# Minibinder design against a stage 0 sporulation protein A homolog

The target was a bacterial stage 0 sporulation protein A homolog, or possibly one domain of it.

Target sequence: MINVAFCDDDEYFLEKIKGESRMIFKKLRVSANIYTYTNGFQLIESFKNYDPYFEIIFLDINMPKLNGKETAERLRLLDKKFKLIFITAYEKEAINTFKYDVIAFLPKTSLDESLFETINLAITKLKEDNHNIHIFKVVGHNNNIITVKIPIDDIVYFESINRKVYLCTNRDTFELRGYQFSEVVDKYTQYGFADIHRSCIVNMKYIHSVSNFEVILDNGVSLPLSRRKRKQLLENFI

Starting minibinder: SNDAKLDAFERKLRALAREPDPDRKQAAAMELDKESRLLRAFLTRDRGSPEFRRQKRRYEALAERLIAINRAMQ

The two are predicted to dock like this:
Amino acid sequence: MINVAFCDDDEYFLEKIKGESRMIFKKLRVSANIYTYTNGFQLIESFKNYDPYFEIIFLDINMPKLNGKETAERLRLLDKKFKLIFITAYEKEAINTFKYDVIAFLPKTSLDESLFETINLAITKLKEDNHNIHIFKVVGHNNNIITVKIPIDDIVYFESINRKVYLCTNRDTFELRGYQFSEVVDKYTQYGFADIHRSCIVNMKYIHSVSNFEVILDNGVSLPLSRRKRKQLLENFI
Amino acid sequence: SNDAKLDAFERKLRALAREPDPDRKQAAAMELDKESRLLRAFLTRDRGSPEFRRQKRRYEALAERLIAINRAMQ
């Protein structure tokens, strides 16, 4: 079951694309809940509270007050995983959209020709993400050991503190059970993680800046950086 | 309890903000960054408790203050 949002100030268009998308998801044998929003503020507020979380967002660029690009910027500060499609009336609106991590543009003028392929692309991208889900044993309530599934793209960093290994996402920190930190380093350097300190390995996609003694993440968190590893990190950071 | 841990973290954060010596301030900030990450792990273990949403919201506000102090030192 996936949740899909459409955001457009044109209510007639929203009803049309909702109906057509429902048929396409059914044809693709994908169970989807479709939500509609008439402005970016409502979409952002719903997403902030995970009411619900959206795997796919279709977002009109031309909206009054808060346009689609401004809406996307705010959403990307909250989450980098959802699949974003811009709905556009004009091709020139696609300029300077790289920073929003858009997977497709859906022209309103060719909706009938493009919607199926756009939805199919989004589903394919979601399935690719699911191939990179790793399973971890972690400490839960009352020191019970539980199993969690975590997409690699959600993992911001791993850290060793007092001989215990921690896995940190944007939302949670898990104490791992049964893992040596060296094994984590060996495994995750092949998944775009950088070894920055004897007790820390970080997903490079979350690095904002590198200084003499620390790595600053997109969310402002500071992680230690050893002098020996700084040179290697800068070579890969470019 | 997690509320007691949050109280202790907040006290240290207030002391950090008032520290005038830049070298002591940076050393204390690095130590408090580590404590912040450990506190987050304790909260995550208890995500099913009725206090969790309130405690996490409080933690996030305190963590934002620590981030702001770290930025000001750069």

All structures and effects on binding described here were computational predictions, not measurements.

## 1. Asp46→Glu/Asn70→Arg

The Asp46→Glu/Asn70→Arg variant showed better predicted binding than the starting design. On the binder's second helix, Asp46 had hydrogen-bonded to target His141, and the longer Glu kept that bond while also resting against the residue. On the third helix, Asn70 had made no consistent contact, whereas Arg just reached target Glu214. Binder Gln74 lost its hydrogen bond to that glutamate. Either replacement could have supplied the gain. Both were kept, and this variant became the template, meaning the best design so far and the base for further changes.

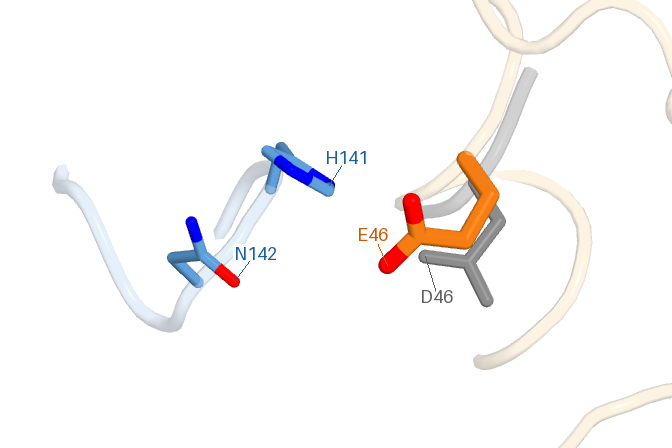
Asp46→Glu beside target His141 and Asn142, with the old side chain in gray, the new one in orange and target residues in blue. Only one of the repeated predictions is pictured each time, with dashes for its possible hydrogen bonds; a bond that most other predictions lack is treated as absent in the text.

## 2. Glu46→Arg

The Glu46→Arg variant was predicted to bind the target worse than the template. Arg still lay against target His141 but lacked the hydrogen bond, and binder Thr44 lost a hydrogen bond to target Asp172. Asp and Glu can both accept a hydrogen bond, while the Arg side chain is a donor, which suggested that this spot suited an acceptor. Glu46 stayed.

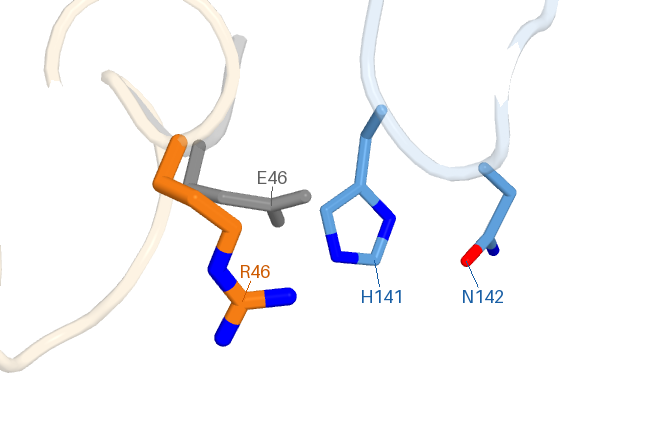
Glu46→Arg near target His141 and Asn142.

## 3. Arg40→His

With Arg40→His, predicted binding improved over the template. From the second helix, Arg40 had hydrogen-bonded to the target backbone at Thr169, Asn170 and Arg171 and leaned on target residues 171 to 173. His kept the backbone bond to Arg171, sat against Asp172 and Thr173, and added a hydrogen bond to Thr173.

Elsewhere, binder Lys34 eased away from target Ile161, and Thr44 lost its hydrogen bond to target Asp172. A compact polar ring may have fitted this edge of the target better than a long, flexible chain, even with a shorter reach. His40 entered the template.

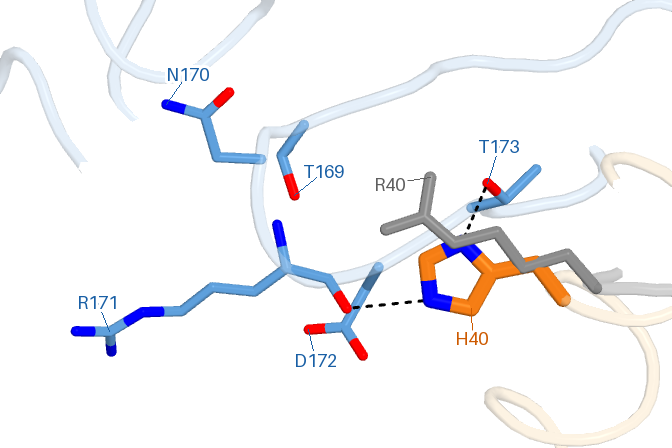
Arg40→His alongside target residues Thr169 to Thr173.

## 4. Lys34→Gln

Once Lys34→Gln was introduced, the predicted interaction remained about the same. Lys34, on the second helix, only grazed target Ile161 in the template, and Gln settled more fully against it. Neither the closer contact nor the loss of charge seemed to matter much, so Lys34 was retained.

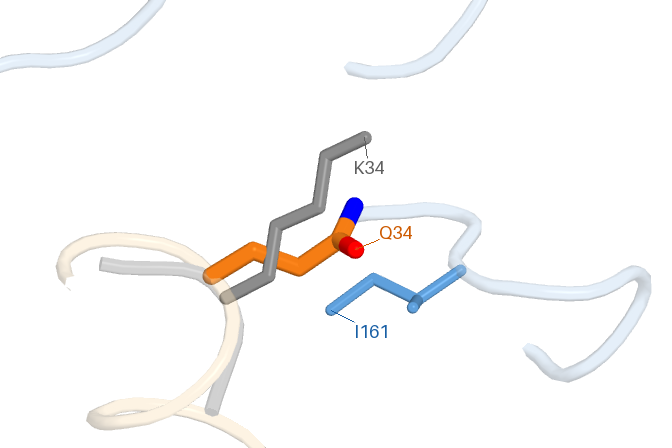
Lys34→Gln next to target Ile161.

## 5. Arg37→Lys/Arg45→Trp

The Arg37→Lys/Arg45→Trp variant was predicted to be a far looser binder than the template. Both positions lay on the second helix. Arg37 had rested on target Tyr157 and Glu159 and formed a salt bridge with the latter. Arg45 had covered target Val139 and Gly140, with a backbone-to-backbone hydrogen bond to His141 and a salt bridge to Glu175.

The variant could not be placed reliably on the target, so its contacts were unknown. Lys keeps the charge but lacks the broad guanidinium group, and Trp cannot form a salt bridge. Either could have been responsible, and neither was kept.

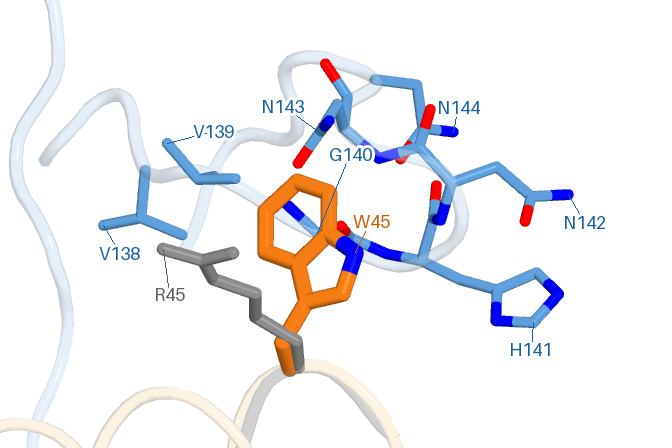
Arg45→Trp, overlaid on the template's pose, near target residues Val138 to Asn144.

## 6. Arg37→Val

The Arg37→Val variant showed much poorer predicted binding and was discarded. No dependable bound structure emerged. Val is short and uncharged, so it could not have paired with target Glu159 and was unlikely to cover Tyr157 as Arg had. Because this replacement was made alone, it marked position 37 as sensitive in its own right.

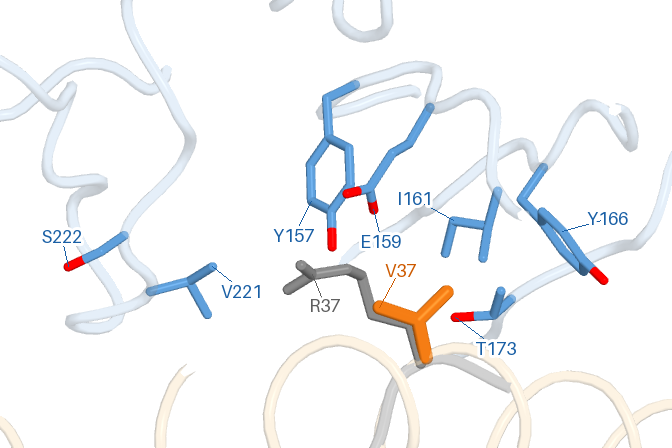
Arg37→Val, overlaid on the template's pose, with target Tyr157, Glu159 and nearby residues.

## 7. Leu38→His/Arg47→Gly

The Leu38→His/Arg47→Gly variant was expected to bind the target far worse, and its position on the target was uncertain. Leu38, on the second helix, had sat on a hydrophobic patch formed by target Ile161 and Tyr166. Arg47, in the loop after that helix, had made a salt bridge with target Asp172. A polar ring may have suited the patch poorly, while Gly removed the charge and could have loosened the loop. The two effects could not be separated, and the template was unchanged.

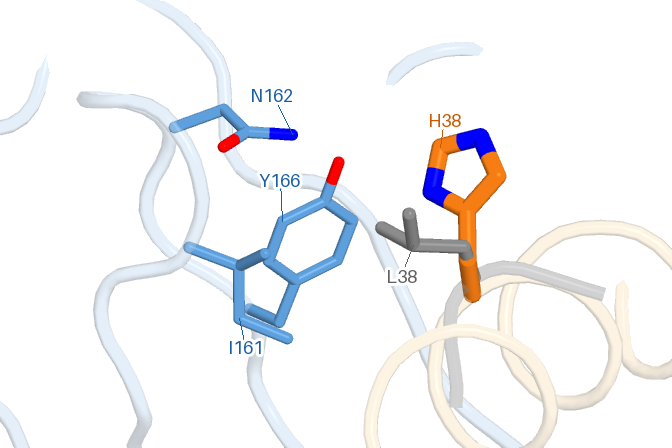
Leu38→His, overlaid on the template's pose, by target Ile161, Asn162 and Tyr166.

## 8. Arg37→Leu

With Arg37→Leu, predicted binding deteriorated sharply, again leaving no trustworthy model of the complex. Leu is longer than Val and more comfortable in a helix, yet it too was rejected. Hydrophobic bulk apparently could not stand in for the Arg that both lay on target Tyr157 and paired with Glu159.

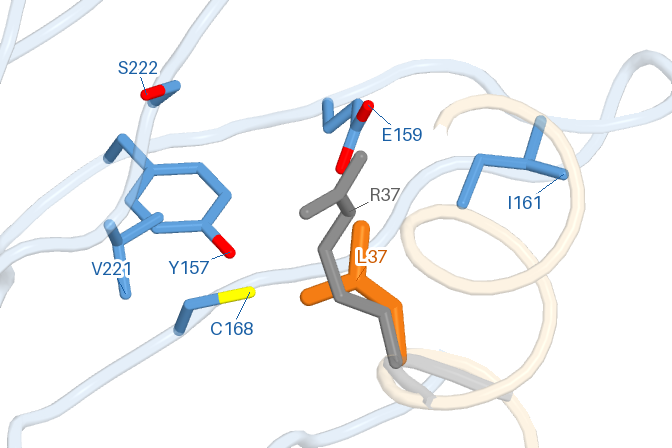
Arg37→Leu, overlaid on the template's pose, among target residues including Tyr157, Glu159 and Ile161.

## 9. His40→Gln/Arg45→Tyr

Once His40→Gln/Arg45→Tyr was introduced, the predicted interaction weakened greatly. No binding arrangement could be assigned with confidence. Gln can form hydrogen bonds but might not have reproduced those of the His ring with target Arg171 and Thr173. Tyr, like Trp earlier, gave up the charge that had paired position 45 with target Glu175. The contribution of each was unresolved, and both were dropped.

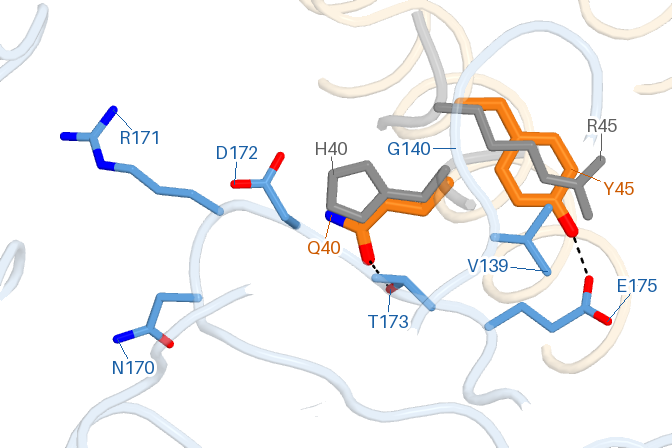
His40→Gln/Arg45→Tyr with target Val139, Gly140, Asn170 to Thr173 and Glu175.

## 10. His40→Ala/Arg47→Pro

The His40→Ala/Arg47→Pro variant was predicted to bind much more loosely than the template. Ala40 only brushed target Thr173, without the hydrogen bonds and packing that His had supplied. Pro47 made no lasting contact, so its position no longer offered a salt bridge to target Asp172. Binder Arg45 gained a hydrogen bond to target Asn143, which apparently did not compensate. Both replacements removed contacts from the same stretch of the target, and neither was carried forward.

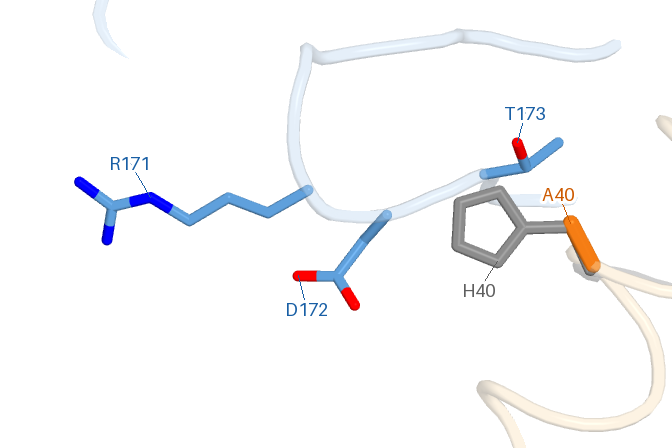
His40→Ala facing target Arg171, Asp172 and Thr173.

## 11. Leu38→Ala/Ala41→Gly

The Leu38→Ala/Ala41→Gly variant showed far poorer predicted binding and was set aside. Ala38 lost target Ile161 and scarcely reached Tyr166. One helical turn along, Ala41 had nestled against target Tyr166 and Thr173, whereas Gly kept only a faint contact with Thr173. Binder Lys34 moved onto target Ile161, but binder Lys56 lost its salt bridge to target Asp172. Together the smaller residues probably left the surface around Tyr166 underfilled, and Gly may also have destabilized the helix.

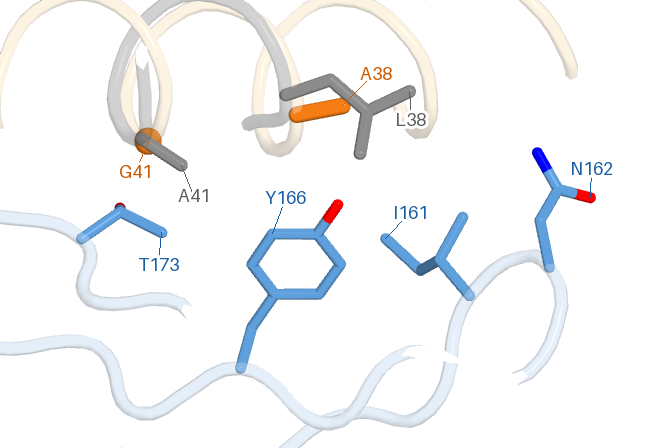
Leu38→Ala/Ala41→Gly opposite target Ile161, Asn162, Tyr166 and Thr173.

## 12. Leu38→Asn/Arg45→Phe

The Leu38→Asn/Arg45→Phe variant was predicted to bind the target much worse and was not kept. Its contacts could not be established. Asn would have brought a polar amide to the hydrophobic patch at target Ile161 and Tyr166, and Phe had no charge to offer target Glu175. Every aromatic replacement of Arg45 had now accompanied a large predicted loss, but always with a second change, so the case against them was indirect.

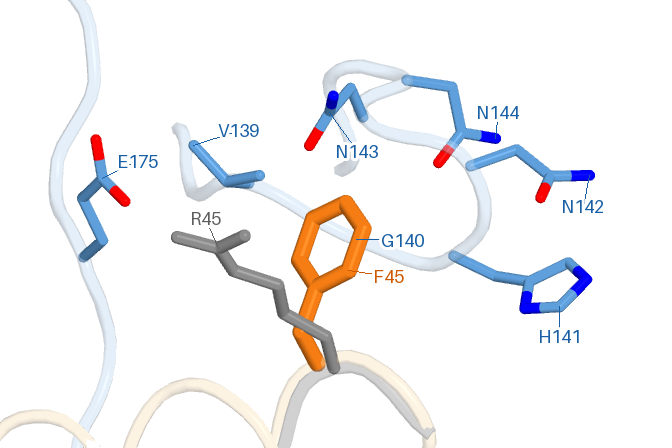
Arg45→Phe, overlaid on the template's pose, near target Val139 to Asn144 and Glu175.

## 13. Ala41→Glu

With Ala41→Glu, predicted binding fell far below that of the template, and no credible complex was obtained. The Ala methyl group had fitted against target Tyr166 and Thr173. A longer, charged side chain probably had no room there and would have been costly to bury. Alongside the Gly variant, this suggested a snug site for a small side chain. Ala41 stayed.

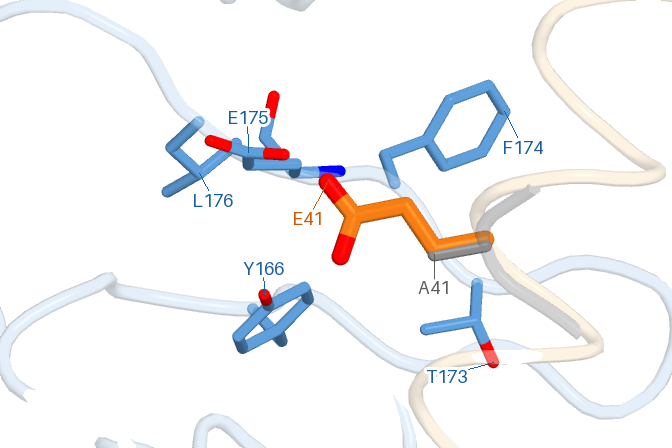
Ala41→Glu, overlaid on the template's pose, by target Tyr166 and Thr173 to Leu176.

## 14. His40→Phe/Lys56→Trp

Once His40→Phe/Lys56→Trp was introduced, the predicted interaction weakened severely. Phe40 lay against target Arg171, Asp172 and Thr173 but could not make the hydrogen bonds of His. On the third helix, Lys56 had hydrogen-bonded to the backbone of target Arg171 and formed a salt bridge with Asp172. Trp did neither and merely grazed target Asn49.

The rest of the interface shifted too. Binder Lys34 gained contact with target Ile161, and binder Arg37 reached target Leu223 and the backbone of Ser222. Meanwhile, binder Thr44 lost its packing against target Thr173 and Phe174, and binder Ile67 left target Gly220. The aromatic pair seemed a poor substitute for polar contacts and was rejected.

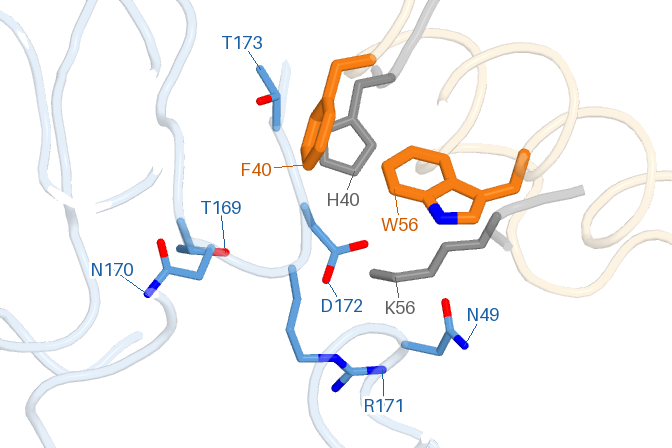
His40→Phe/Lys56→Trp with target Asn49 and Thr169 to Thr173.

## 15. Arg37→Asn/Arg70→Asp

The Arg37→Asn/Arg70→Asp variant was expected to be a far looser binder, and its docking was unresolved. Asn could not replace the salt bridge from Arg37 to target Glu159. Arg70 formed a salt bridge with target Glu214 in the current template, and Asp there would have faced a like charge. Since losing Arg37 alone had already caused large predicted losses, the variant revealed little about position 70. Both arginines stayed.

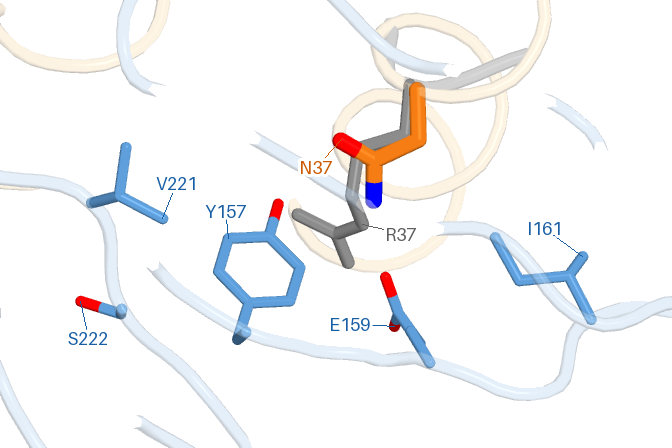
Arg37→Asn, overlaid on the template's pose, near target Tyr157, Glu159, Ile161, Val221 and Ser222.

## 16. Arg37→Asp/Arg47→His

The Arg37→Asp/Arg47→His variant showed much poorer predicted binding and gave no reliable bound model. Asp would have set a negative charge near target Glu159. His, shorter than Arg and mostly neutral, was unlikely to maintain the salt bridge from position 47 to target Asp172. The change at 37 might have been enough to account for the result. Neither replacement was kept.

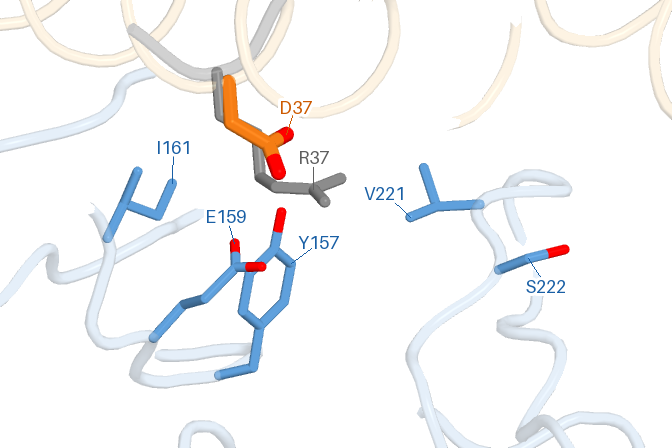
Arg37→Asp, overlaid on the template's pose, beside target Tyr157, Glu159 and neighboring residues.

## 17. Arg37→Glu/Ile67→Val

The Arg37→Glu/Ile67→Val variant was predicted to bind the target far worse, with no well-defined placement. Glu has more reach than Asp but would likewise be repelled by target Glu159. Ile67, on the third helix, had rested on target Gly220, and Val might have thinned that contact, although its effect could not be judged alongside the loss of Arg37. The template stood.

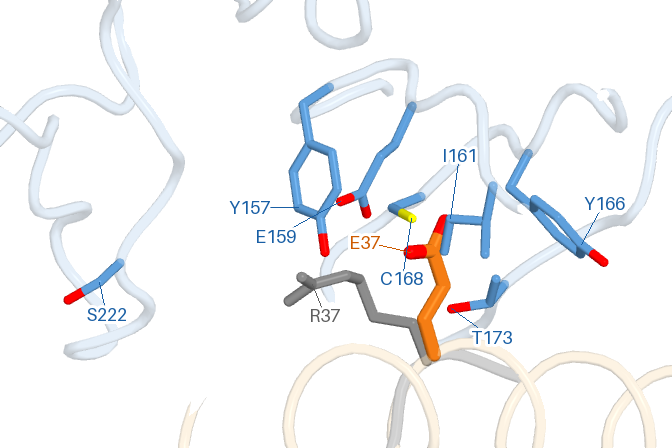
Arg37→Glu, overlaid on the template's pose, with target residues including Tyr157, Glu159 and Tyr166.

## 18. Leu38→Val/Gln74→Arg

With Leu38→Val/Gln74→Arg, predicted binding improved greatly over the template. Val38 preserved the contacts of Leu with target Ile161 and Tyr166, and binder Lys34 also closed onto Ile161. At the binder's C-terminus, Gln74 had hydrogen-bonded to target Glu214 in the current template. Arg formed a salt bridge there instead, lay against target Ile216 and hydrogen-bonded to target Ser222.

The new contacts made Arg74 a plausible source of the gain, but neither replacement was tested alone. Unlike His, Ala and Asn, Val offered a branched hydrophobic side chain at position 38, which may explain why it was accommodated. Both replacements were kept.

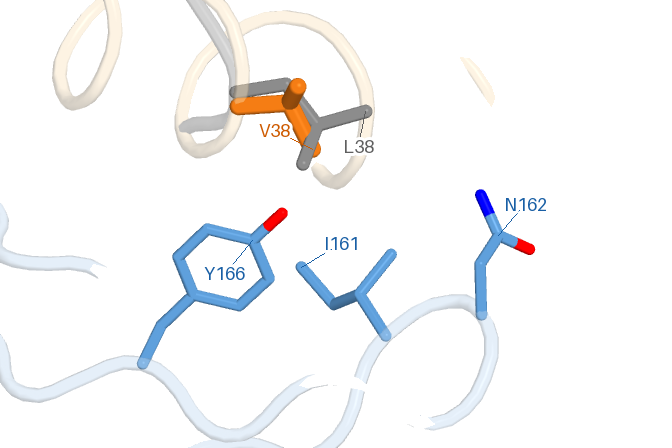
Leu38→Val against target Ile161, Asn162 and Tyr166.

## Final design

The best design overall was variant 18, which carried Leu38→Val/Arg40→His/Asp46→Glu/Asn70→Arg/Gln74→Arg. It was predicted to bind far better than the starting design, and its interface was modelled with confidence.

Final sequence: SNDAKLDAFERKLRALAREPDPDRKQAAAMELDKESRVLHAFLTRERGSPEFRRQKRRYEALAERLIAIRRAMR

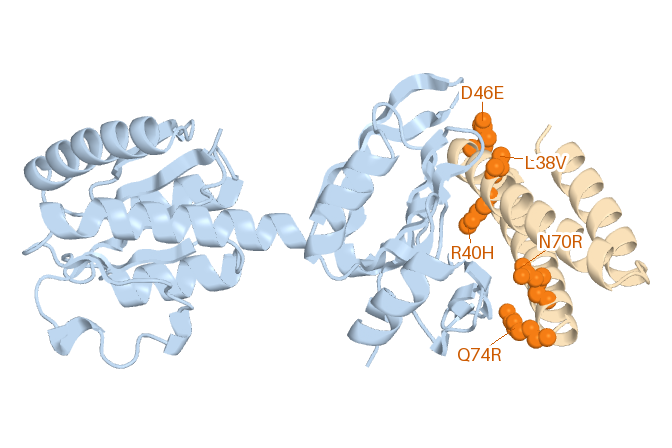
The final complex, with the target in pale blue, the binder in pale orange and the side chains that differ from the start as orange spheres.

## What the predictions favored

The binder's second helix carried most of the interface. The clearest preference was for Arg37, against target Tyr157 and Glu159. Next to it, the predictions favored a branched hydrophobic residue at 38, on target Ile161 and Tyr166, and a small Ala at 41. His40 suited target Arg171 and Thr173, and an acceptor such as Glu46 suited target His141. Thr44 and Ile67 held contacts that were never tested in isolation, while position 34 accepted Lys or Gln.

The preferred design also matched the target's acidic residues with positive charges: binder Arg45 with Glu175, Arg47 and Lys56 with Asp172, and Arg70 and Arg74 with Glu214. The evidence for these came only from paired replacements.

The predictions argued most directly against replacing Arg37, placing Glu at 41 or placing Arg at 46. Less directly, they disfavored polar or very small residues at 38, Gly at 41, and trading the hydrogen bonds and salt bridges at 40, 45, 47 and 56 for nonpolar or bulky aromatic side chains.